# Designing a nanobody against a DUF6968 protein

The target is a DUF6968 domain-containing protein from Pseudonocardiaceae.

Target sequence: MDEHFPTEVVASRKLVGPNGPITVSIGRPRPFDETDPEGDHHCPVRIEGLEEDPVDLSVAGVDSLQALILALGAIGDRVGSARQDLSFLGRPELGLLASQRVSPESTVLSVRMSTA

Starting nanobody sequence: QVQLVESGGGPVEAGGSLRLSCAASGRFHISQTFAWFRQAPGKEREFLSVLAWNTGRTSIADSVKGRFTMSRDPAKITVYLQMNGLKPEDTAVYYCAARIGYLIRKPDDPKYYDDWGQGTQVTVSS

Predicted structure:
């Protein structure tokens, strides 16, 4: 188990999959260089239960906000790429972000979720 | 899935330079991470460098630090490996690899990369 990952979970979601529960965790963004707190950041993500081993990744951003936003996108893309029959609260809508590249330098992040 | 196509390899004399390119296409994620590996005959794949696409942050293996540099061109969705001071022991097939997210630990483990190119041959003559 990687003790650095995530060291401080700020949000999570539990999904139900064909092989049991899946837990997605997102941690507090941290500077790549702790001596430069204004520099670029990484945002840690762990996905348990999706694959045989936990999926650990950290998403880079030019600041903490970009790292966090892109980490949410990476979660949705990684979960979606597994092509499993997943549900959240009994529904197929997982409420995760999906990314779509609209140009070489820009991406739209979107989510569909029930609000009723 | 990202499709990766390496180019720029070929024969080169010792001491020379080459710049390898890896063009990415397909379902590209802005938080994509790219890496260069190489594999000499009879050896395991060797990690060379990694780049976080959205920031341009790079890390390079100690064995080639000072000689190899990784970079990117956002407009072309392409990463590069600039290789200087080439030696016969740099002869190998060079691979571009990609994954979503940056590995803080074990960026050198090939099993964590989801997409691979077919490779480009670099042959360094003495």
């Amino acid at each position: 188990m990687d003790e650095h990952f995530p060291t401080e979970v700020v949000a999570s979601r539990k999904l139900v999959g064909p092989n049991g529960p899946i837990t997605v965790s997102i941690g507090r963004p941290r500077p790549f260089d702790e001596t430069d707190p204004e520099g670029d950041h990484h945002c840690p993500v762990r996905i348990e239960g999706l694959e045989e081993d936990p999926v650990d990744l950290s998403v880079a951003g030019v600041d903490s906000l970009q790292a966090l936003i892109l980490a949410l996108g990476a979660i949705g893309d990684r979960v979606g790429s597994a092509r499993q029959d997943l549900s959240f609260l009994g529904r197929p809508e997982l409420g995760l972000l999906a990314s779509q590249r609209v140009s070489p330098e820009s991406t739209v992040l979107s989510v569909r979720m029930s609000t009723a | 899935q990202v499709q990766l196509v390496e180019s720029g390899g070929g024969p080169v004399e010792a001491g020379g330079s080459l710049r390898l390119s890896c063009a990415a296409s397909g379902r590209f994620h802005i938080s994509q991470t790219f890496a260069w590996f190489r594999q000499a005959p009879g050896k395991e794949r060797e990690f060379l460098s990694v780049l976080a696409w959205n920031t341009g942050r790079t890390s390079i293996a100690d064995s080639v630090k000072g000689r190899f540099t990784m970079s990117r061109d956002p407009a072309k969705i392409t990463v590069y490996l600039q290789m200087n001071g080439l030696k016969p022991e740099d002869t190998a097939v060079y691979y571009c690899a990609a994954r979503i997210g940056y590995l803080i630990r074990k960026p050198d483990d090939p099993k964590y990369y989801d997409d691979w190119g077919q490779g480009t041959q670099v042959t360094v003559s003495s």

Every structure and binding effect described here is a computational prediction, not a measurement.

1. The first candidate pairs T55F in the binder's CDR2 loop with L103A in CDR3 (numbered sequentially along the chain), and the predicted effect on binding is unfavorable. Binder T55 originally rests against target A60, G61 and V62, while binder L103 only grazes target D56. The mutant has no reliable bound pose. Phenylalanine may be too bulky here, though either mutation could be responsible. The starting design remains the running best.

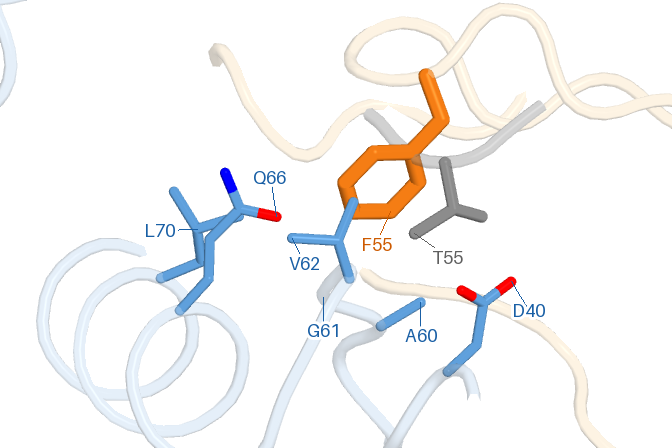
T55F beside target A60, G61 and V62, with the old side chain in gray, the new one in orange and target residues in blue. The close-ups each come from a single predicted structure, whose polar contacts are dashed; a bond that most other predictions lack is treated as absent in the text.

2. In a word, the prediction for I104V in CDR3 is neutral. Valine is one carbon smaller than isoleucine but still reaches target H42 and S58, which may be why so little changes. Elsewhere, binder H29 picks up a hydrogen bond to target S99, without evident benefit. The mutation is not kept.

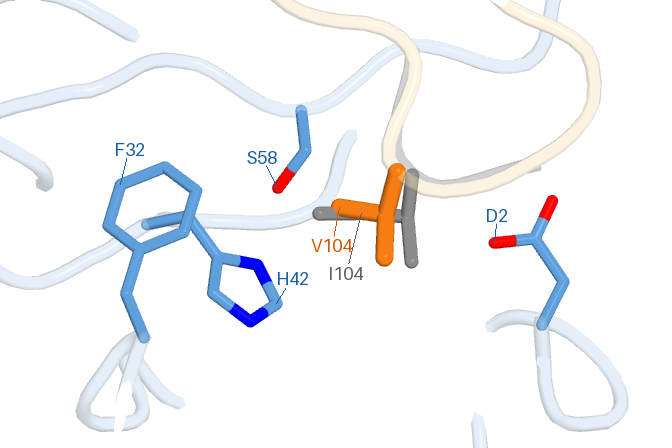
I104V with target D2, F32, H42 and S58.

3. Combining H29R in CDR1 with L103F seems not to matter for predicted binding. Arginine replaces histidine's hydrogen bond to target D77 with a salt bridge, and the new phenylalanine merely brushes target L57 and S58. Binder R105 gains a salt bridge to target D56 but approaches the like-charged target R46, while a similar encounter between binder R99 and target R78 disappears. These shifts may cancel out, and the running best stands.

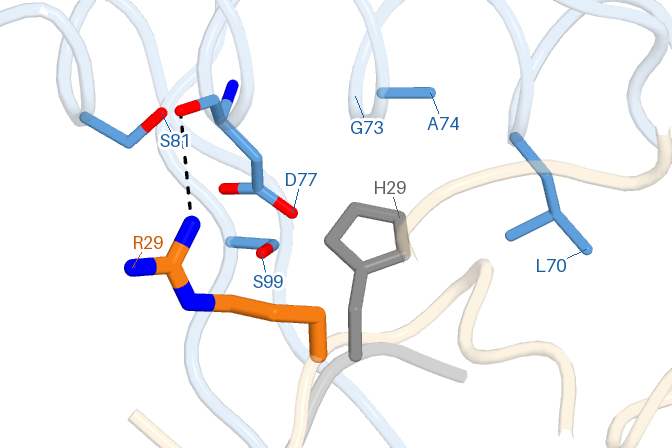
H29R with target D77 and neighbors including A74, S81 and S99.

4. Applying T55N together with R105Y in CDR3 yields what is predicted to be a looser binder. Tyrosine cannot reproduce the salt bridge from binder R105 to target D2, and asparagine brings a more polar group to the target's A60–V62 stretch. Either could be costly, but the modelled complex is too uncertain to show the new contacts. Both are dropped.

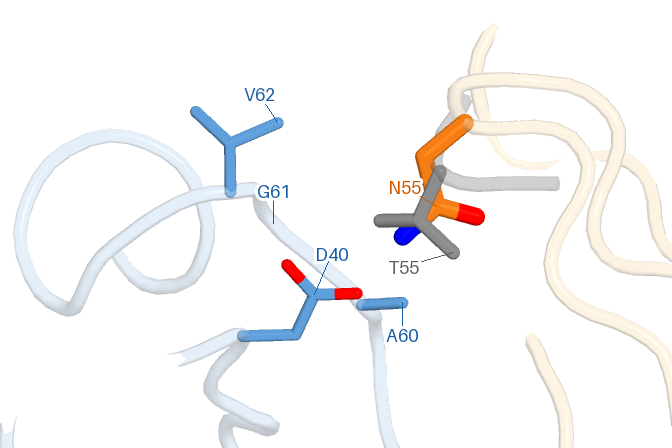
T55N with target D40, A60, G61 and V62.

5. With H29T plus A52F in CDR2, computed binding deteriorates against the running best. Binder H29 hydrogen-bonds to target D77 before the change, and binder A52 sits just within reach of target A60. Threonine may be too short, or phenylalanine too large. Without a dependable pose or separate tests, the cause stays open.

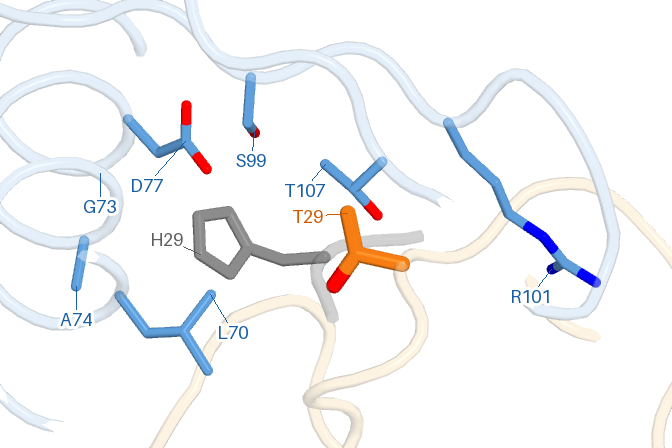
H29T with target residues including A74, D77 and S99.

6. The adjacent CDR3 mutations G101I and Y102R have an unfavorable predicted effect. In the running best, binder G101 lies lightly against target L57 and S58, while binder Y102 leans on target F32 and makes a backbone-to-backbone hydrogen bond with target S58. The mutant cannot be placed with confidence. Added bulk beside that backbone pairing and loss of the aromatic ring are both plausible causes.

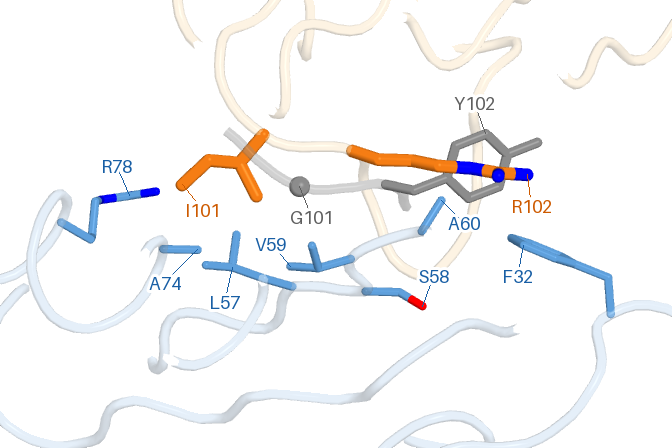
G101I and Y102R with target F32 and the L57–A60 stretch.

7. The one-word forecast for A52D is worse. Alanine makes only glancing contact with target A60, and the aspartate version finds no convincing pose. Moving a charged group out of water and against a nonpolar surface is expensive, which may be the trouble here.

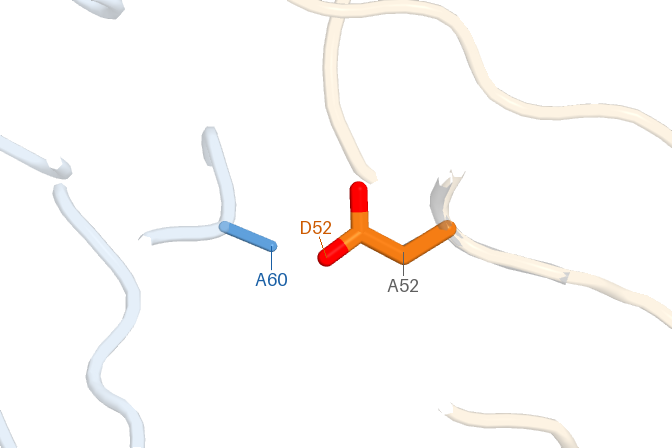
A52D near target A60, with the variant laid onto the earlier design's pose.

8. G101L, on its own, seems to hurt modelled binding. Glycine skims target L57 and S58, whereas leucine leaves no trustworthy complex to inspect. Taken with candidate 6, this suggests that the binder's loop needs glycine's small size or backbone freedom to lie along the target's strand.

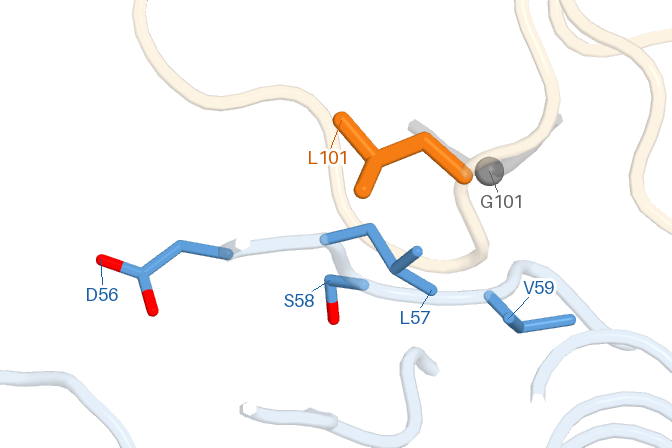
G101L overlaid on the earlier design's pose, next to target D56, L57, S58 and V59.

9. Introducing R57D in CDR2 is expected to loosen the binder's hold. Binder R57 lies against target F32 and forms a salt bridge with target D40. Aspartate is shorter and oppositely charged, so it probably turns that attraction into repulsion, although no reliable pose shows this.

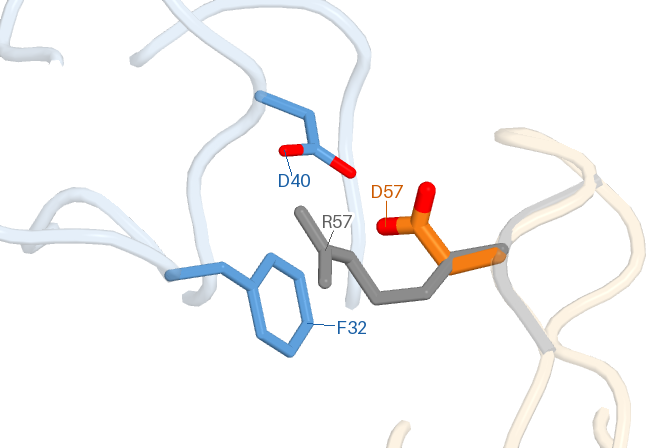
R57D with target F32 and D40, placed on the earlier design's pose.

10. With H29K, predicted binding holds steady. Lysine stays in contact with target D77 but gives up histidine's hydrogen bond. Since arginine here is also part of a neutral candidate, extra positive charge seems to buy little at this position. Histidine stays.

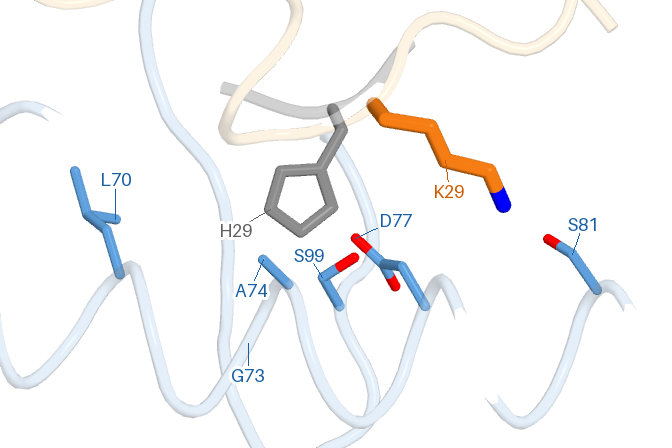
H29K with target residues including A74, D77 and S81.

11. For D114S in CDR3, the computed effect is unfavorable. Binder D114 forms a salt bridge with target R78, which uncharged serine cannot replace, and the mutant's placement becomes uncertain. The aspartate may be especially useful because the binder's own positive R99 also sits near target R78.

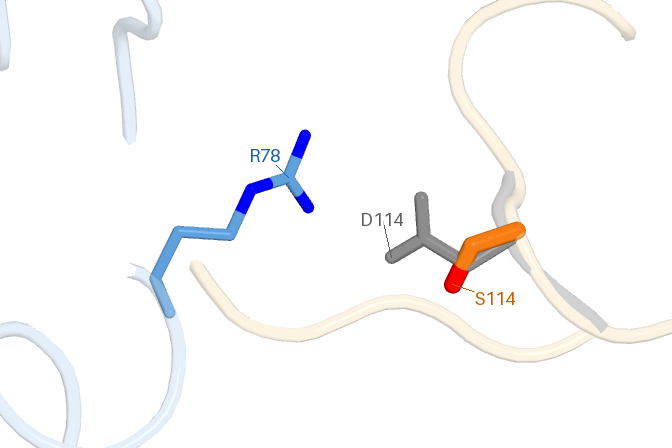
D114S and target R78, with the variant superimposed on the earlier design's pose.

12. Summed up in a word, the prediction for Q32Y in CDR1 is better. Neither glutamine nor tyrosine touches the target consistently, so direct contact does not explain it. Nearby, binder F28 moves from target R101 to P104, binder I30 trades target L70 for S106, and binder W53 gains a hydrogen bond to the backbone of target P104. Tyrosine may act by reshaping the binder's loops. This candidate becomes the running best.

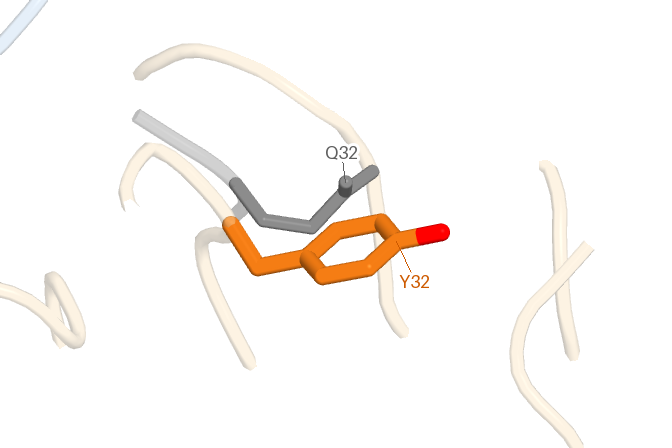
Q32Y, with no target residue close enough to be drawn.

13. The CDR1 pair F28Y and I30L appears to hurt predicted binding. Binder residue 28 swings from target P104 back to R101, and residue 30 leaves target S106 for L70 while keeping T107. That reverses part of the rearrangement seen with Q32Y and may explain the decline, despite a new contact between binder I104 and target F5. Neither mutation is kept.

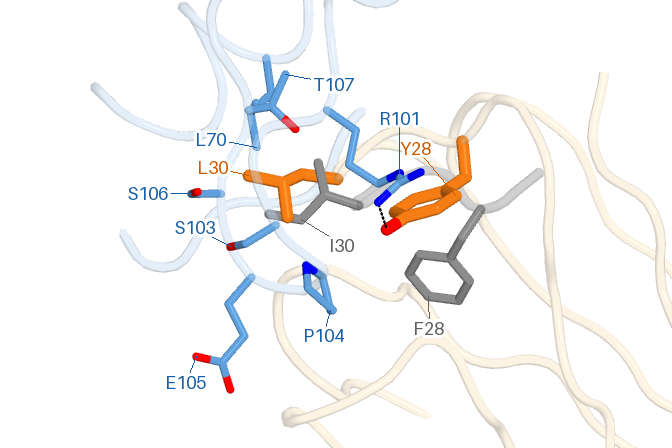
F28Y and I30L with target residues including L70, R101, P104, S106 and T107.

14. Combining I30L with K106I in CDR3 gives a binder modelled as looser than the running best. Leucine keeps hold of target S106 and T107 this time. Binder K106, however, forms a salt bridge with target D2 in the running best, and isoleucine finds no lasting contact. Binder F28 also loses target P104, and binder W53 loses its hydrogen bond there. The cost cannot be assigned to one mutation, and both are discarded.

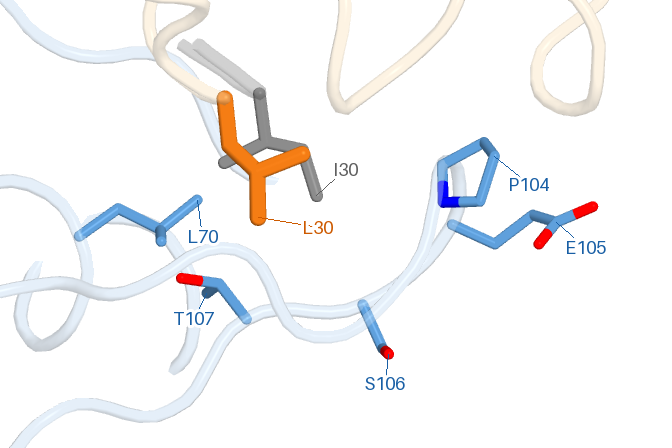
I30L with target L70 and the P104–T107 stretch.

15. With T55Y, predicted binding deteriorates sharply. Threonine's fit against target A60, G61 and V62 gives way to a complex with no dependable pose. This single mutation strengthens the suspicion from candidate 1 that the site has no room for an aromatic ring.

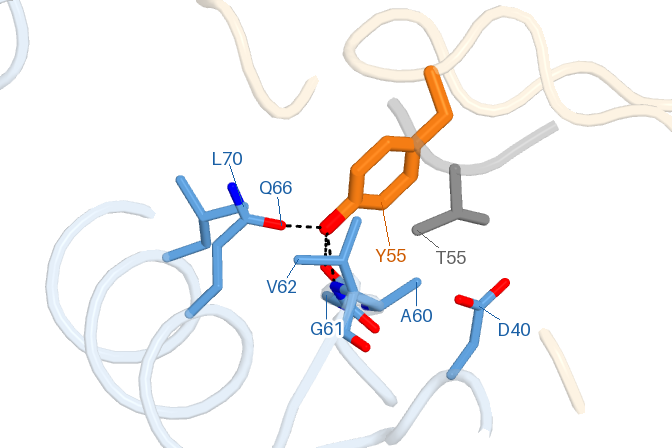
T55Y with target residues including A60, G61, V62 and Q66.

16. T55V and Y102F together have a favorable predicted effect. Valine, nearly threonine's shape, keeps target A60, G61 and V62 and adds D40. Phenylalanine retains target F32 and the backbone hydrogen bond to target S58, and now nestles against target H42 and S58 too. Each mutation removes a hydroxyl, which may make burial easier, though their contributions cannot be separated. Both join Q32Y in the running best.

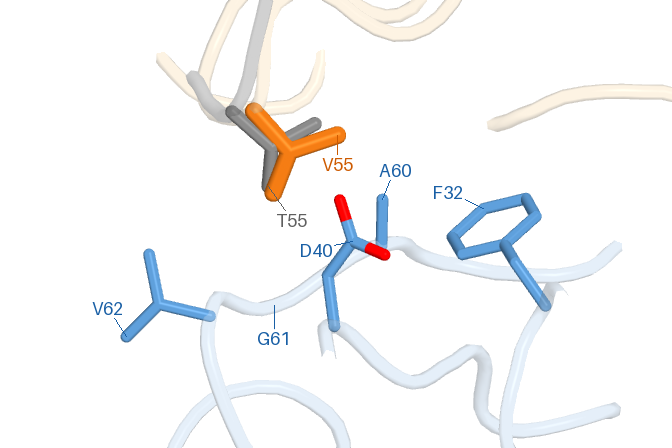
T55V with target F32, D40, A60, G61 and V62.

17. Adding A52I yields a binder predicted to be tighter still. Where alanine hardly reaches target A60, isoleucine makes a hydrophobic contact with target F32. Binder R57 now rests against target D40, binder F102 reaches target V59, and binder R105 no longer sits near the like-charged target R46. Isoleucine plausibly fills space that alanine leaves empty. It is carried forward.

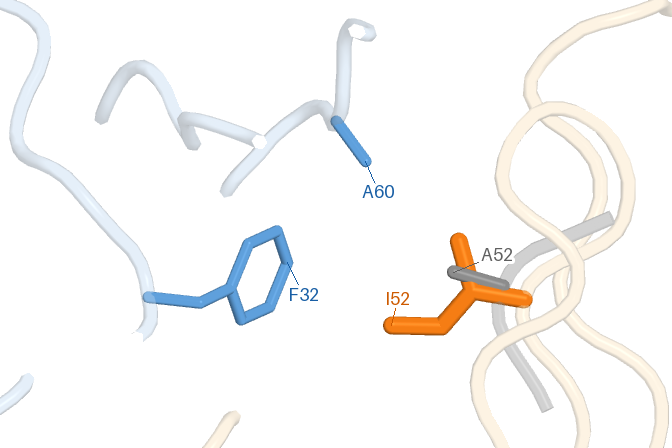
A52I with target F32 and A60.

18. F28Y with I52S seems to hurt computed binding badly. Serine loses target F32 and only grazes A60. Tyrosine keeps target S103 and P104 and adds V102, but binder I30 lets go of target S106, and binder W53 loses both its packing and its hydrogen bond at target P104. Removing isoleucine probably contributes, though F28Y may share the blame. The running best is unchanged.

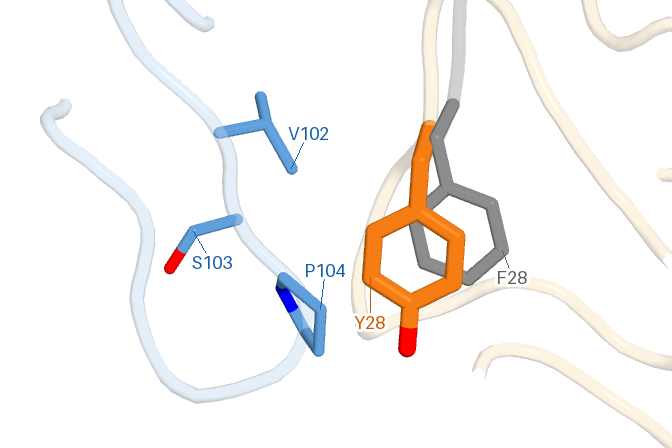
F28Y with target V102, S103 and P104.

The best design overall is candidate 17, carrying Q32Y, A52I, T55V and Y102F. It is predicted to be far better than the starting nanobody, and its interface is modelled with confidence.

Final sequence: QVQLVESGGGPVEAGGSLRLSCAASGRFHISYTFAWFRQAPGKEREFLSVLIWNVGRTSIADSVKGRFTMSRDPAKITVYLQMNGLKPEDTAVYYCAARIGFLIRKPDDPKYYDDWGQGTQVTVSS

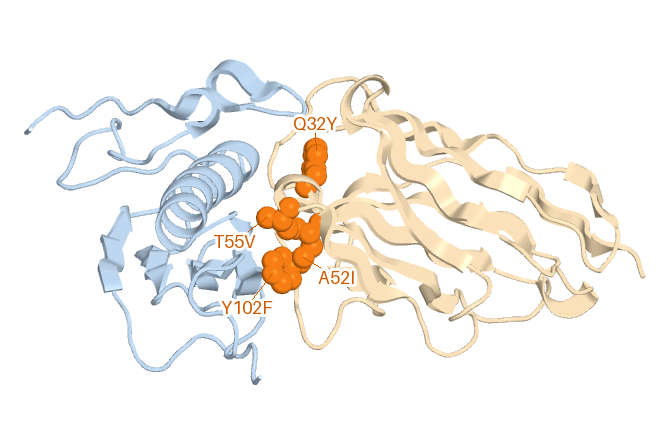
The final complex, with the target in pale blue, the binder in pale orange and side chains that differ from the start as orange spheres.

So what does this target want from a binder? Around target F32 and the S58–V62 stretch, the predictions favor nonpolar side chains of carefully matched size: isoleucine at binder position 52 and, tested as a pair, valine at 55 and phenylalanine at 102. Hydrogen bonds from binder N54 and F102 to the target's backbone accompany that packing. The predictions argue against aromatic rings at binder position 55, aspartate at 52, and bulky replacements for G101. Serine and phenylalanine at 52 also look doubtful, though each appears only alongside another mutation.

Among the charged positions, the predictions favor keeping binder R57 opposite target D40 and the acidic binder D114, although the latter's initial salt bridge to target R78 is not among the final contacts. Positive side chains at binder 105 and 106, near target D2, look worth keeping too, on the weaker evidence of paired mutations.

Along the target's S103–T107 stretch, the favored arrangement uses binder F28, I30 and W53, apparently helped indirectly by tyrosine at binder position 32. Every candidate containing F28Y or I30L is predicted to lose ground, though neither is tested alone. There is more latitude at binder positions 29 and 104, where lysine and valine, respectively, leave predicted binding about the same.